Biochemist: How does a small protein grip a site that mixes greasy side chains with exposed backbone groups, which need hydrogen-bond partners once water is displaced? The target is an archaeal PRC-barrel domain-containing protein.

Its sequence is: MASFSSEIIGRDVVDLEGAMFGVVTDLRLTPTTGVLTHVLVQHTPEIDPERLPWSTRNGIVEVPVSEVDRIANFVHLRR

The starting 67-residue minibinder is: VNEGLKDFSDELYRKFVKSIAEALGASEKIFERAFELFMEEFKNYGDITVGEFEKIAIKILRELMAQ

Folding the sequences together gives this model.
Amino acid sequence: MASFSSEIIGRDVVDLEGAMFGVVTDLRLTPTTGVLTHVLVQHTPEIDPERLPWSTRNGIVEVPVSEVDRIANFVHLRR
Amino acid sequence: VNEGLKDFSDELYRKFVKSIAEALGASEKIFERAFELFMEEFKNYGDITVGEFEKIAIKILRELMAQ
Repeated sequence: MASFSSEIIGRDVVDLEGAMFGVVTDLRLTPTTGVLTHVLVQHTPEIDPERLPWSTRNGIVEVPVSEVDRIANFVHLRR
Repeated sequence: VNEGLKDFSDELYRKFVKSIAEALGASEKIFERAFELFMEEFKNYGDITVGEFEKIAIKILRELMAQ
């Protein structure tokens, strides 16, 4: 696996308040430019996907990269 | 600010295909050819996941190794 993707996939995701949101399962990108567009996140059972502004499929939320605040020990969401 | 996120470069794509080729036991000649075909196939896709890249690379490498 490429070193960048292996560093991010499997990382826990927390919301603005530090609450557990889910775990990164994959990344989506535009192949011709190499630009990352989304972080794919398996959300926790406590999250109601219908209340999210982002697409969800089979428990996987497609979080736009614009909604990621920073990446440290956790992926921190802006909300 | 998304400072921890990185865009993929041609060098990262090459390293990605190389790591898969090594895992499959492909020769350097097969890897070089697979990378050329991977980059050509790549132009035909819209947005895809890293997992989908892996599947494409594996398919190409296995086809070349079967020749």

Structural biologist: It has to match both shape and polarity. Every structure and outcome here is a model's prediction, untested by experiment.

Biochemist: The first step changes binder lysine 6 to phenylalanine. What happens?

Structural biologist: This loop lysine has no lasting target contact, and predicted binding stays about the same. The ring reaches target Phe4 and Ile8 without evident benefit, so the start remains the best design so far.

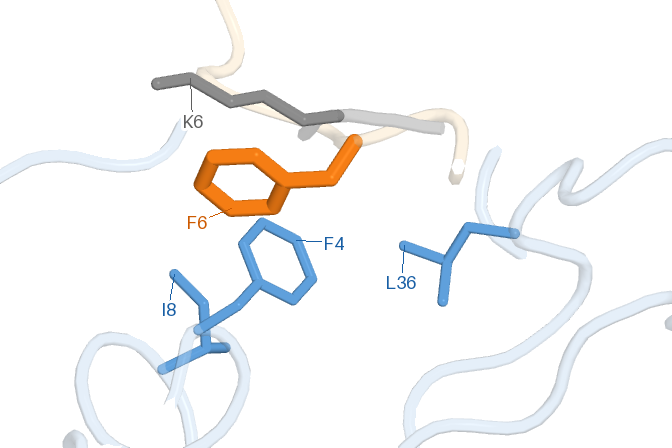
Lysine 6 to phenylalanine near target Phe4, Ile8 and Leu36, with the old side chain gray, the new orange and target residues blue. Each close-up shows one of several predicted models, with close polar atoms joined by dashes; only those that persist from model to model count as bonds in the text.

Biochemist: And glutamate 54 to phenylalanine?

Structural biologist: Glu54, in helix 3, also lacks a steady target partner. The change is predicted to weaken binding, and no reliable pose emerges to explain why.

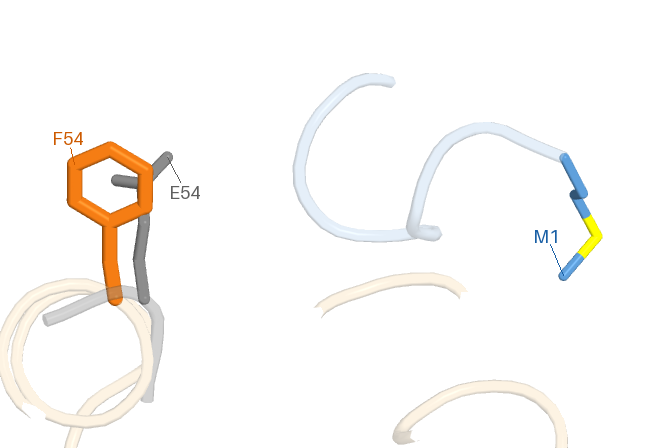
Glutamate 54 to phenylalanine, with target Met1.

Biochemist: What about leucine 5 to phenylalanine?

Structural biologist: This loop leucine nestles against target Phe4, Leu36 and Ile71. Predicted binding is essentially unchanged, though the variant's placement is uncertain. Leucine stays.

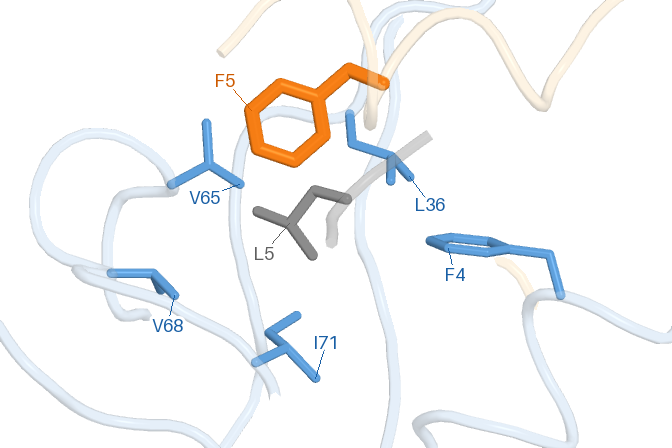
Leucine 5 to phenylalanine, overlaid on the earlier pose, with target Phe4, Leu36 and Ile71.

Biochemist: Serine 19 to glutamate?

Structural biologist: Ser19, in helix 1, only grazes target Met1. Glutamate is predicted to strengthen binding and is carried forward. It hydrogen-bonds to the backbone of target Ser3, probably thanks to its longer reach. Elsewhere, binder Leu5 gains contact with target Val39, and binder Asp7 bonds to the backbone of target Leu36.

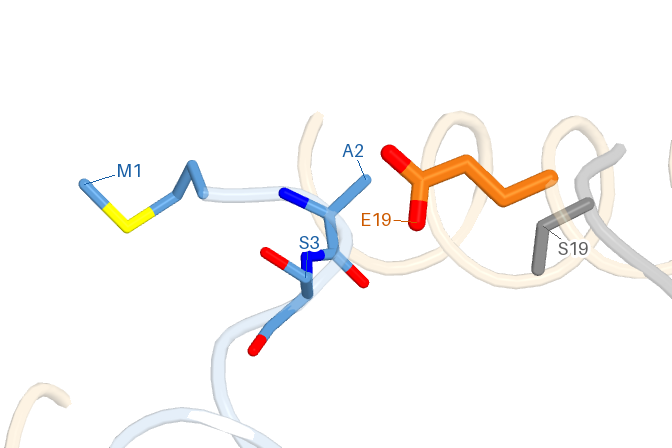
Serine 19 to glutamate, with target Met1, Ala2 and Ser3.

Biochemist: In the same helix, leucine 12 to tyrosine?

Structural biologist: Leu12 makes no sustained contact with the target, and modelled binding holds level. Tyrosine finds no partner either and is not kept.

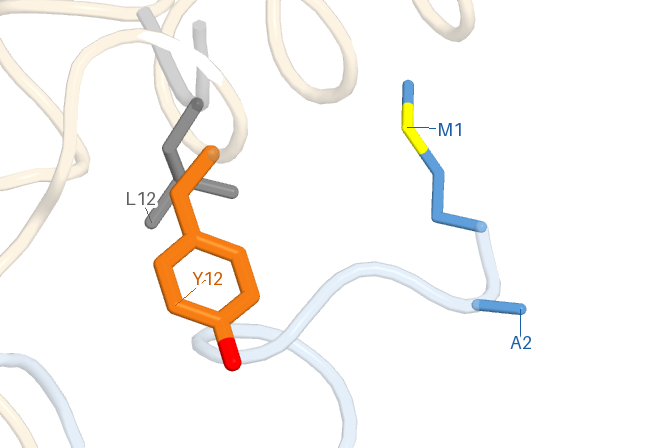
Leucine 12 to tyrosine, with target Met1 and Ala2.

Biochemist: How does isoleucine 48 to leucine fare?

Structural biologist: This loop residue pairs its backbone with that of target Leu29 and rests on target Pro31. The change is predicted to weaken binding greatly, leaving no dependable pose. Isoleucine branches closer to the backbone, which may favor the extended shape that such pairing needs.

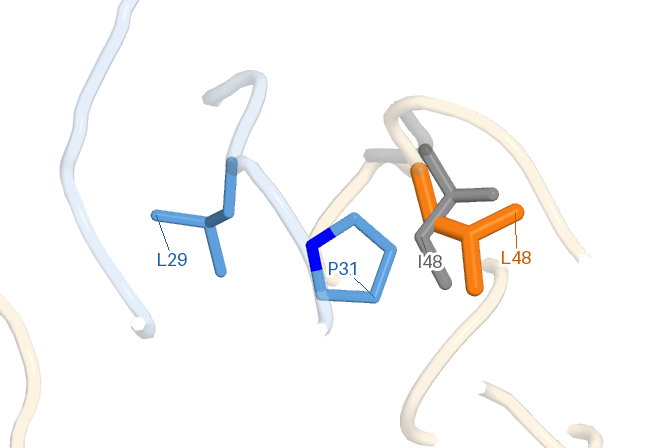
Isoleucine 48 to leucine, with target Leu29 and Pro31.

Biochemist: And tyrosine 45 to isoleucine?

Structural biologist: Tyr45, in the same loop, just brushes target Pro31. Predicted binding weakens sharply, and the binder cannot be placed with confidence. So light a contact hardly explains that; perhaps the ring supports the loop itself.

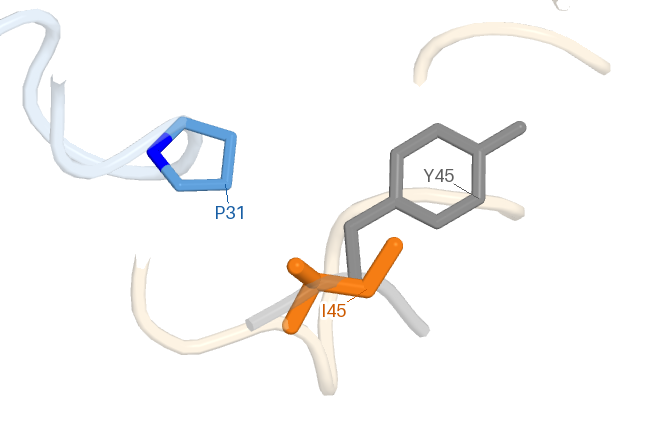
Tyrosine 45 to isoleucine, with target Pro31.

Biochemist: What of glutamate 3 to proline?

Structural biologist: Glu3, in the opening loop, has no regular target partner. Computed binding scarcely moves. Proline touches target Arg70 while binder Leu5 loses target Val39, and the change is set aside.

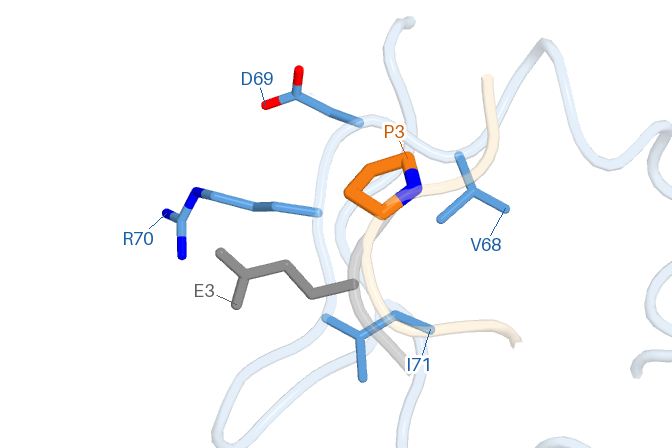
Glutamate 3 to proline, with target Val68 through Ile71.

Biochemist: Valine 50 to methionine?

Structural biologist: Val50, in helix 3, bonds through its backbone to target Asp26 and Leu27 and leans on the latter. Binding is predicted to stay similar, so valine remains. Methionine adds contact with target Leu29 and preserves both bonds, which may explain the tolerance.

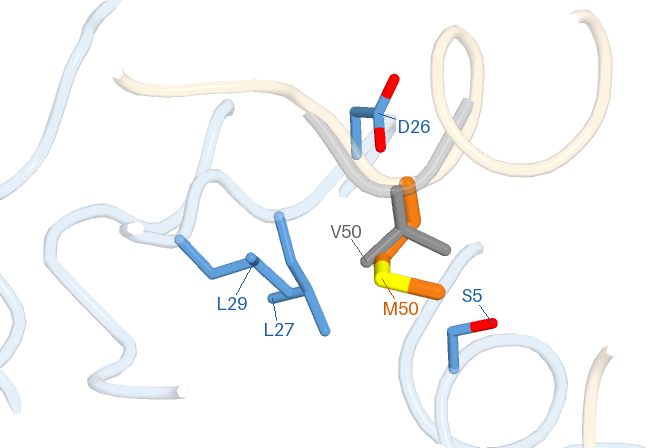
Valine 50 to methionine, with target Asp26, Leu27 and Leu29.

Biochemist: What does aspartate 7 to tryptophan do?

Structural biologist: This loop aspartate touches target Val35 and bonds to the backbone of target Leu36. The predicted effect is neutral, and aspartate stays. Tryptophan covers target Phe4, Ile8, Leu36 and Ile71 and pairs backbones with target Gly34. However, binder Leu5 and Phe8 lose some packing, suggesting that neighbors compete for one hydrophobic patch.

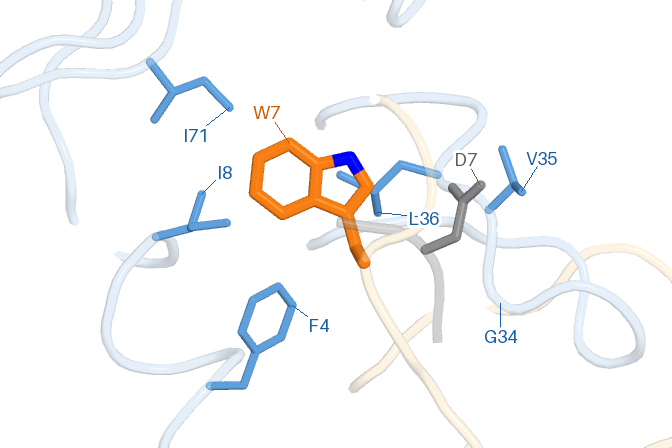
Aspartate 7 to tryptophan, with target Phe4, Ile8, Leu36 and Ile71.

Biochemist: Glycine 4 to lysine?

Structural biologist: The loop glycine skims target Ile8 and Ile71. Expected binding is much the same, so glycine is retained. Lysine lies against target Ile71 but nears the positive target Arg11, so repulsion may offset the packing.

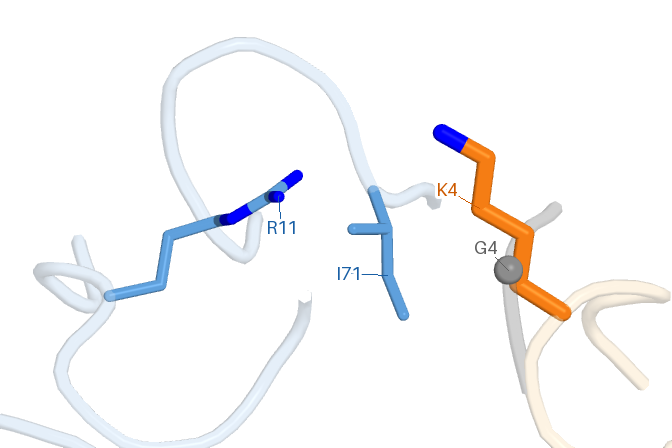
Glycine 4 to lysine, with target Arg11 and Ile71.

Biochemist: And glutamate 3 to asparagine?

Structural biologist: Glu3 still has no steady contact. This step is predicted to strengthen binding and gives the best design so far. Asparagine hydrogen-bonds to the backbones of target Val65 and Val68, touches the latter, and pairs its own backbone with target Ile71. Its amide can donate hydrogen bonds, unlike a carboxylate, which likely pins down the loop.

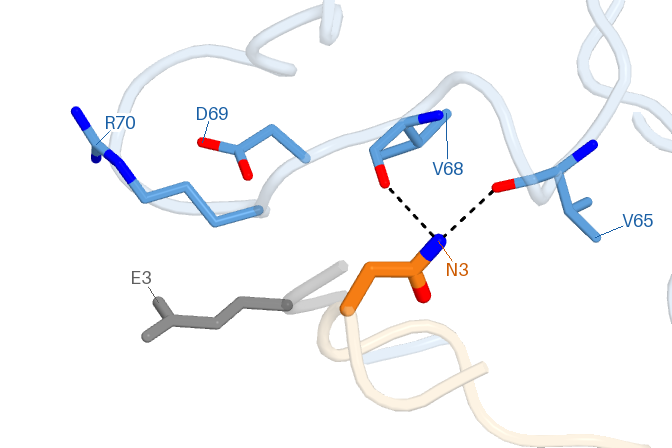
Glutamate 3 to asparagine, with the old binder overlaid on the new pose beside target Val65 and Val68.

Biochemist: How about phenylalanine 42 to leucine?

Structural biologist: Phe42, in helix 2, sits against target Pro31. Predicted binding strengthens, and leucine is adopted. It keeps that contact, while binder Phe53 meets target Leu29 and binder Asp47 trades target Thr30 for a salt bridge with target Arg28. The smaller side chain may let its neighbors settle differently.

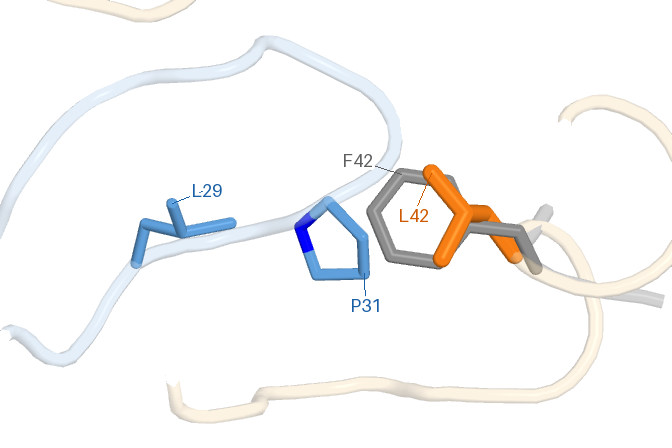
Phenylalanine 42 to leucine, with target Leu29 and Pro31.

Biochemist: Isoleucine 48 to tyrosine?

Structural biologist: Ile48 now touches both target Leu29 and Pro31, with its backbone bond intact. Tyrosine is predicted to weaken binding severely and yields no trustworthy pose. Together with the leucine result, this suggests a need for isoleucine's particular shape.

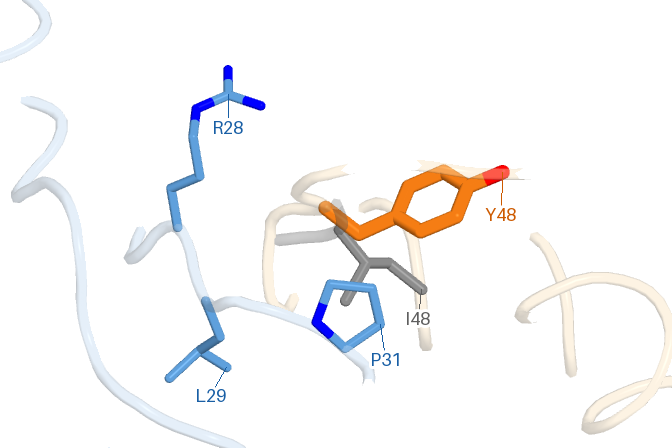
Isoleucine 48 to tyrosine, with target Arg28, Leu29 and Pro31.

Biochemist: What follows from asparagine 3 to serine?

Structural biologist: Asn3 bonds to the target backbone at Val65, Val68 and Ile71. Modelled binding weakens. Serine retains only the packing against target Val68, probably being too short to replace the amide.

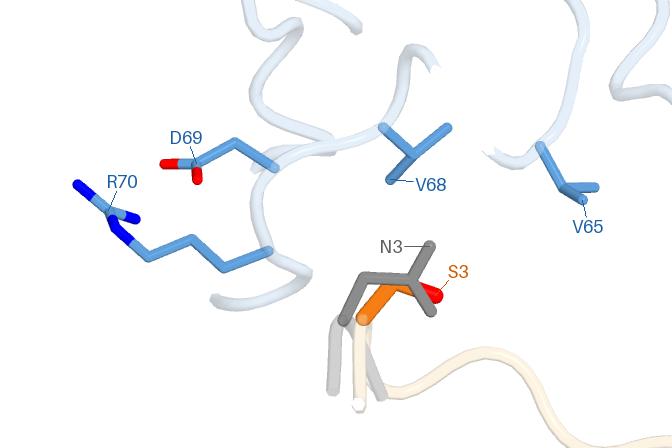
Asparagine 3 to serine, with target Val65 and Val68.

Biochemist: And aspartate 47 to glutamate?

Structural biologist: This loop aspartate forms the salt bridge with target Arg28. The change is predicted to strengthen binding and is kept. Glutamate lies against that arginine without a clear salt bridge, and binder Glu19 gains packing with target Met1. The extra methylene may fit better, but the contacts do not clearly explain the gain.

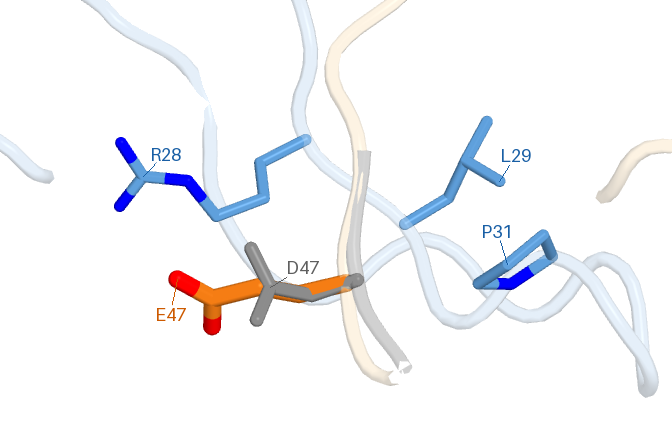
Aspartate 47 to glutamate, with target Arg28, Leu29 and Pro31.

Biochemist: Aspartate 7 to isoleucine?

Structural biologist: Asp7 still touches target Val35 and bonds to the backbone of target Leu36. Binding is expected to weaken. Isoleucine reaches target Phe4, Leu27, Leu29 and Leu36, but binder Asn3 loses its bonds to target Val65 and Val68. The loop may shift at the expense of that anchor, which is absent from the design that tolerates tryptophan.

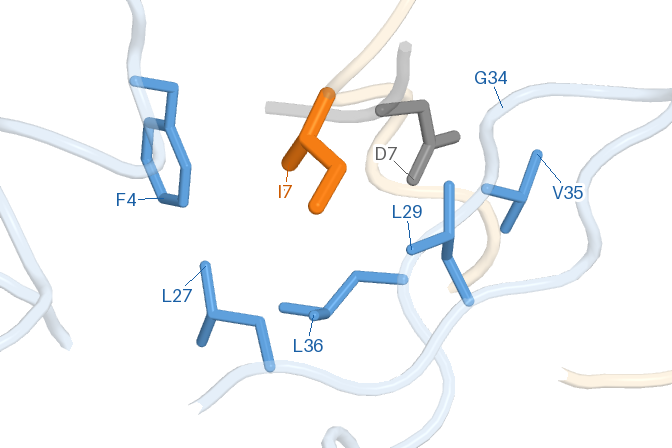
Aspartate 7 to isoleucine, with target Phe4, Leu27, Leu29 and Leu36.

Biochemist: What about asparagine 3 to valine?

Structural biologist: Asn3 holds the target backbone at Val65, Val68 and Ile71. The prediction is for much weaker binding. Valine touches target Val68 but makes none of those bonds, and binder Leu5 and Tyr13 each shed a contact. Its side chain cannot hydrogen-bond, and its branching may also disturb the loop.

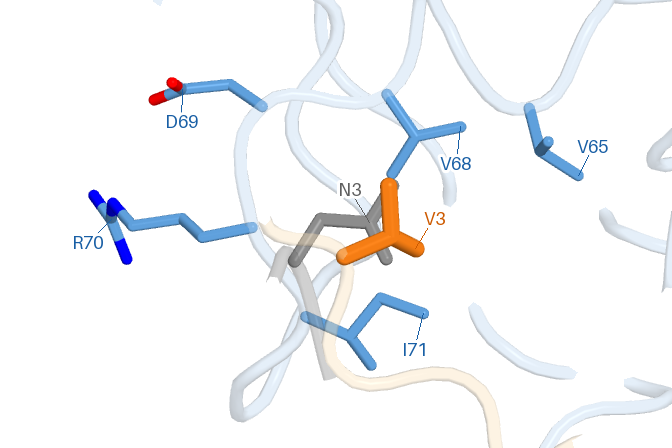
Asparagine 3 to valine, with target Val65, Val68 and Ile71.

Biochemist: And leucine 5 to phenylalanine in this background?

Structural biologist: Leu5 now sits among target Phe4, Leu36, Val39, Val65, Val68 and Ile71. Here the change is predicted to weaken binding. The ring meets the same residues, but binder Tyr13 and Glu19 lose packing with target Gly34 and Met1, respectively. Since the earlier swap is neutral, a snugger fit may now leave less room for bulk.

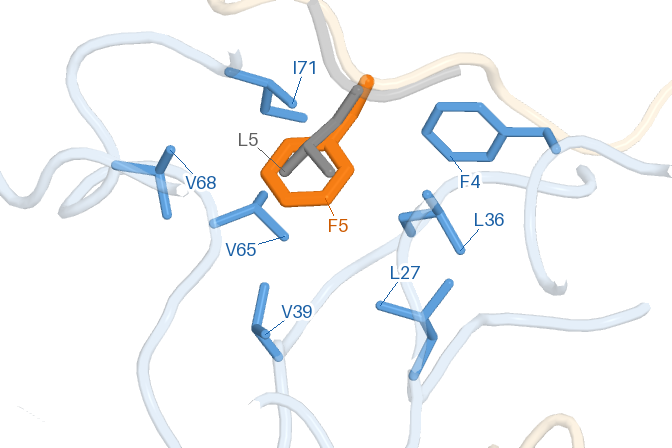
Leucine 5 to phenylalanine, with target Phe4, Leu36, Val39 and Ile71.

Biochemist: Which design comes out best overall?

Structural biologist: The one combining serine 19 to glutamate, glutamate 3 to asparagine, phenylalanine 42 to leucine and aspartate 47 to glutamate. Together they are predicted to strengthen binding greatly over the start, with a confidently modelled interface.

Its sequence is: VNNGLKDFSDELYRKFVKEIAEALGASEKIFERAFELFMEELKNYGEITVGEFEKIAIKILRELMAQ

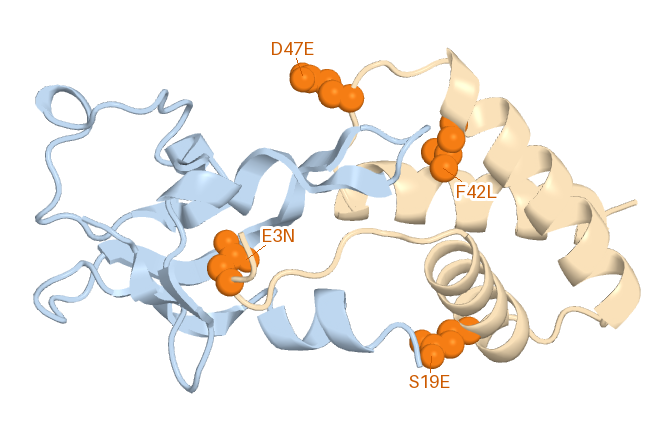
The whole final complex, with the target pale blue, the binder pale orange and side chains that differ from the start as orange spheres.

Biochemist: So what does this target want from a binder?

Structural biologist: The predictions favor hydrogen bonds to its exposed backbone, flanked by closely fitting hydrophobic groups. In the binder's opening loop, that means an amide at position 3, leucine at 5 in the hydrophobic pocket, and aspartate at 7, with Phe8 against target Leu29 and Gly34. Binder residues 48 to 51 follow target Asp26 through Leu29, with isoleucine preferred at 48. Around these, the models favor binder Leu42 on target Pro31, Glu47 beside target Arg28, and Glu19 at the target's amino terminus.

They disfavor removing the binder's Asn3 amide, replacing its Ile48 or Tyr45, or putting phenylalanine at 54. Once the opening loop is anchored, phenylalanine at 5 and isoleucine at 7 are also best avoided. Extra hydrophobic contact alone is not enough to strengthen predicted binding.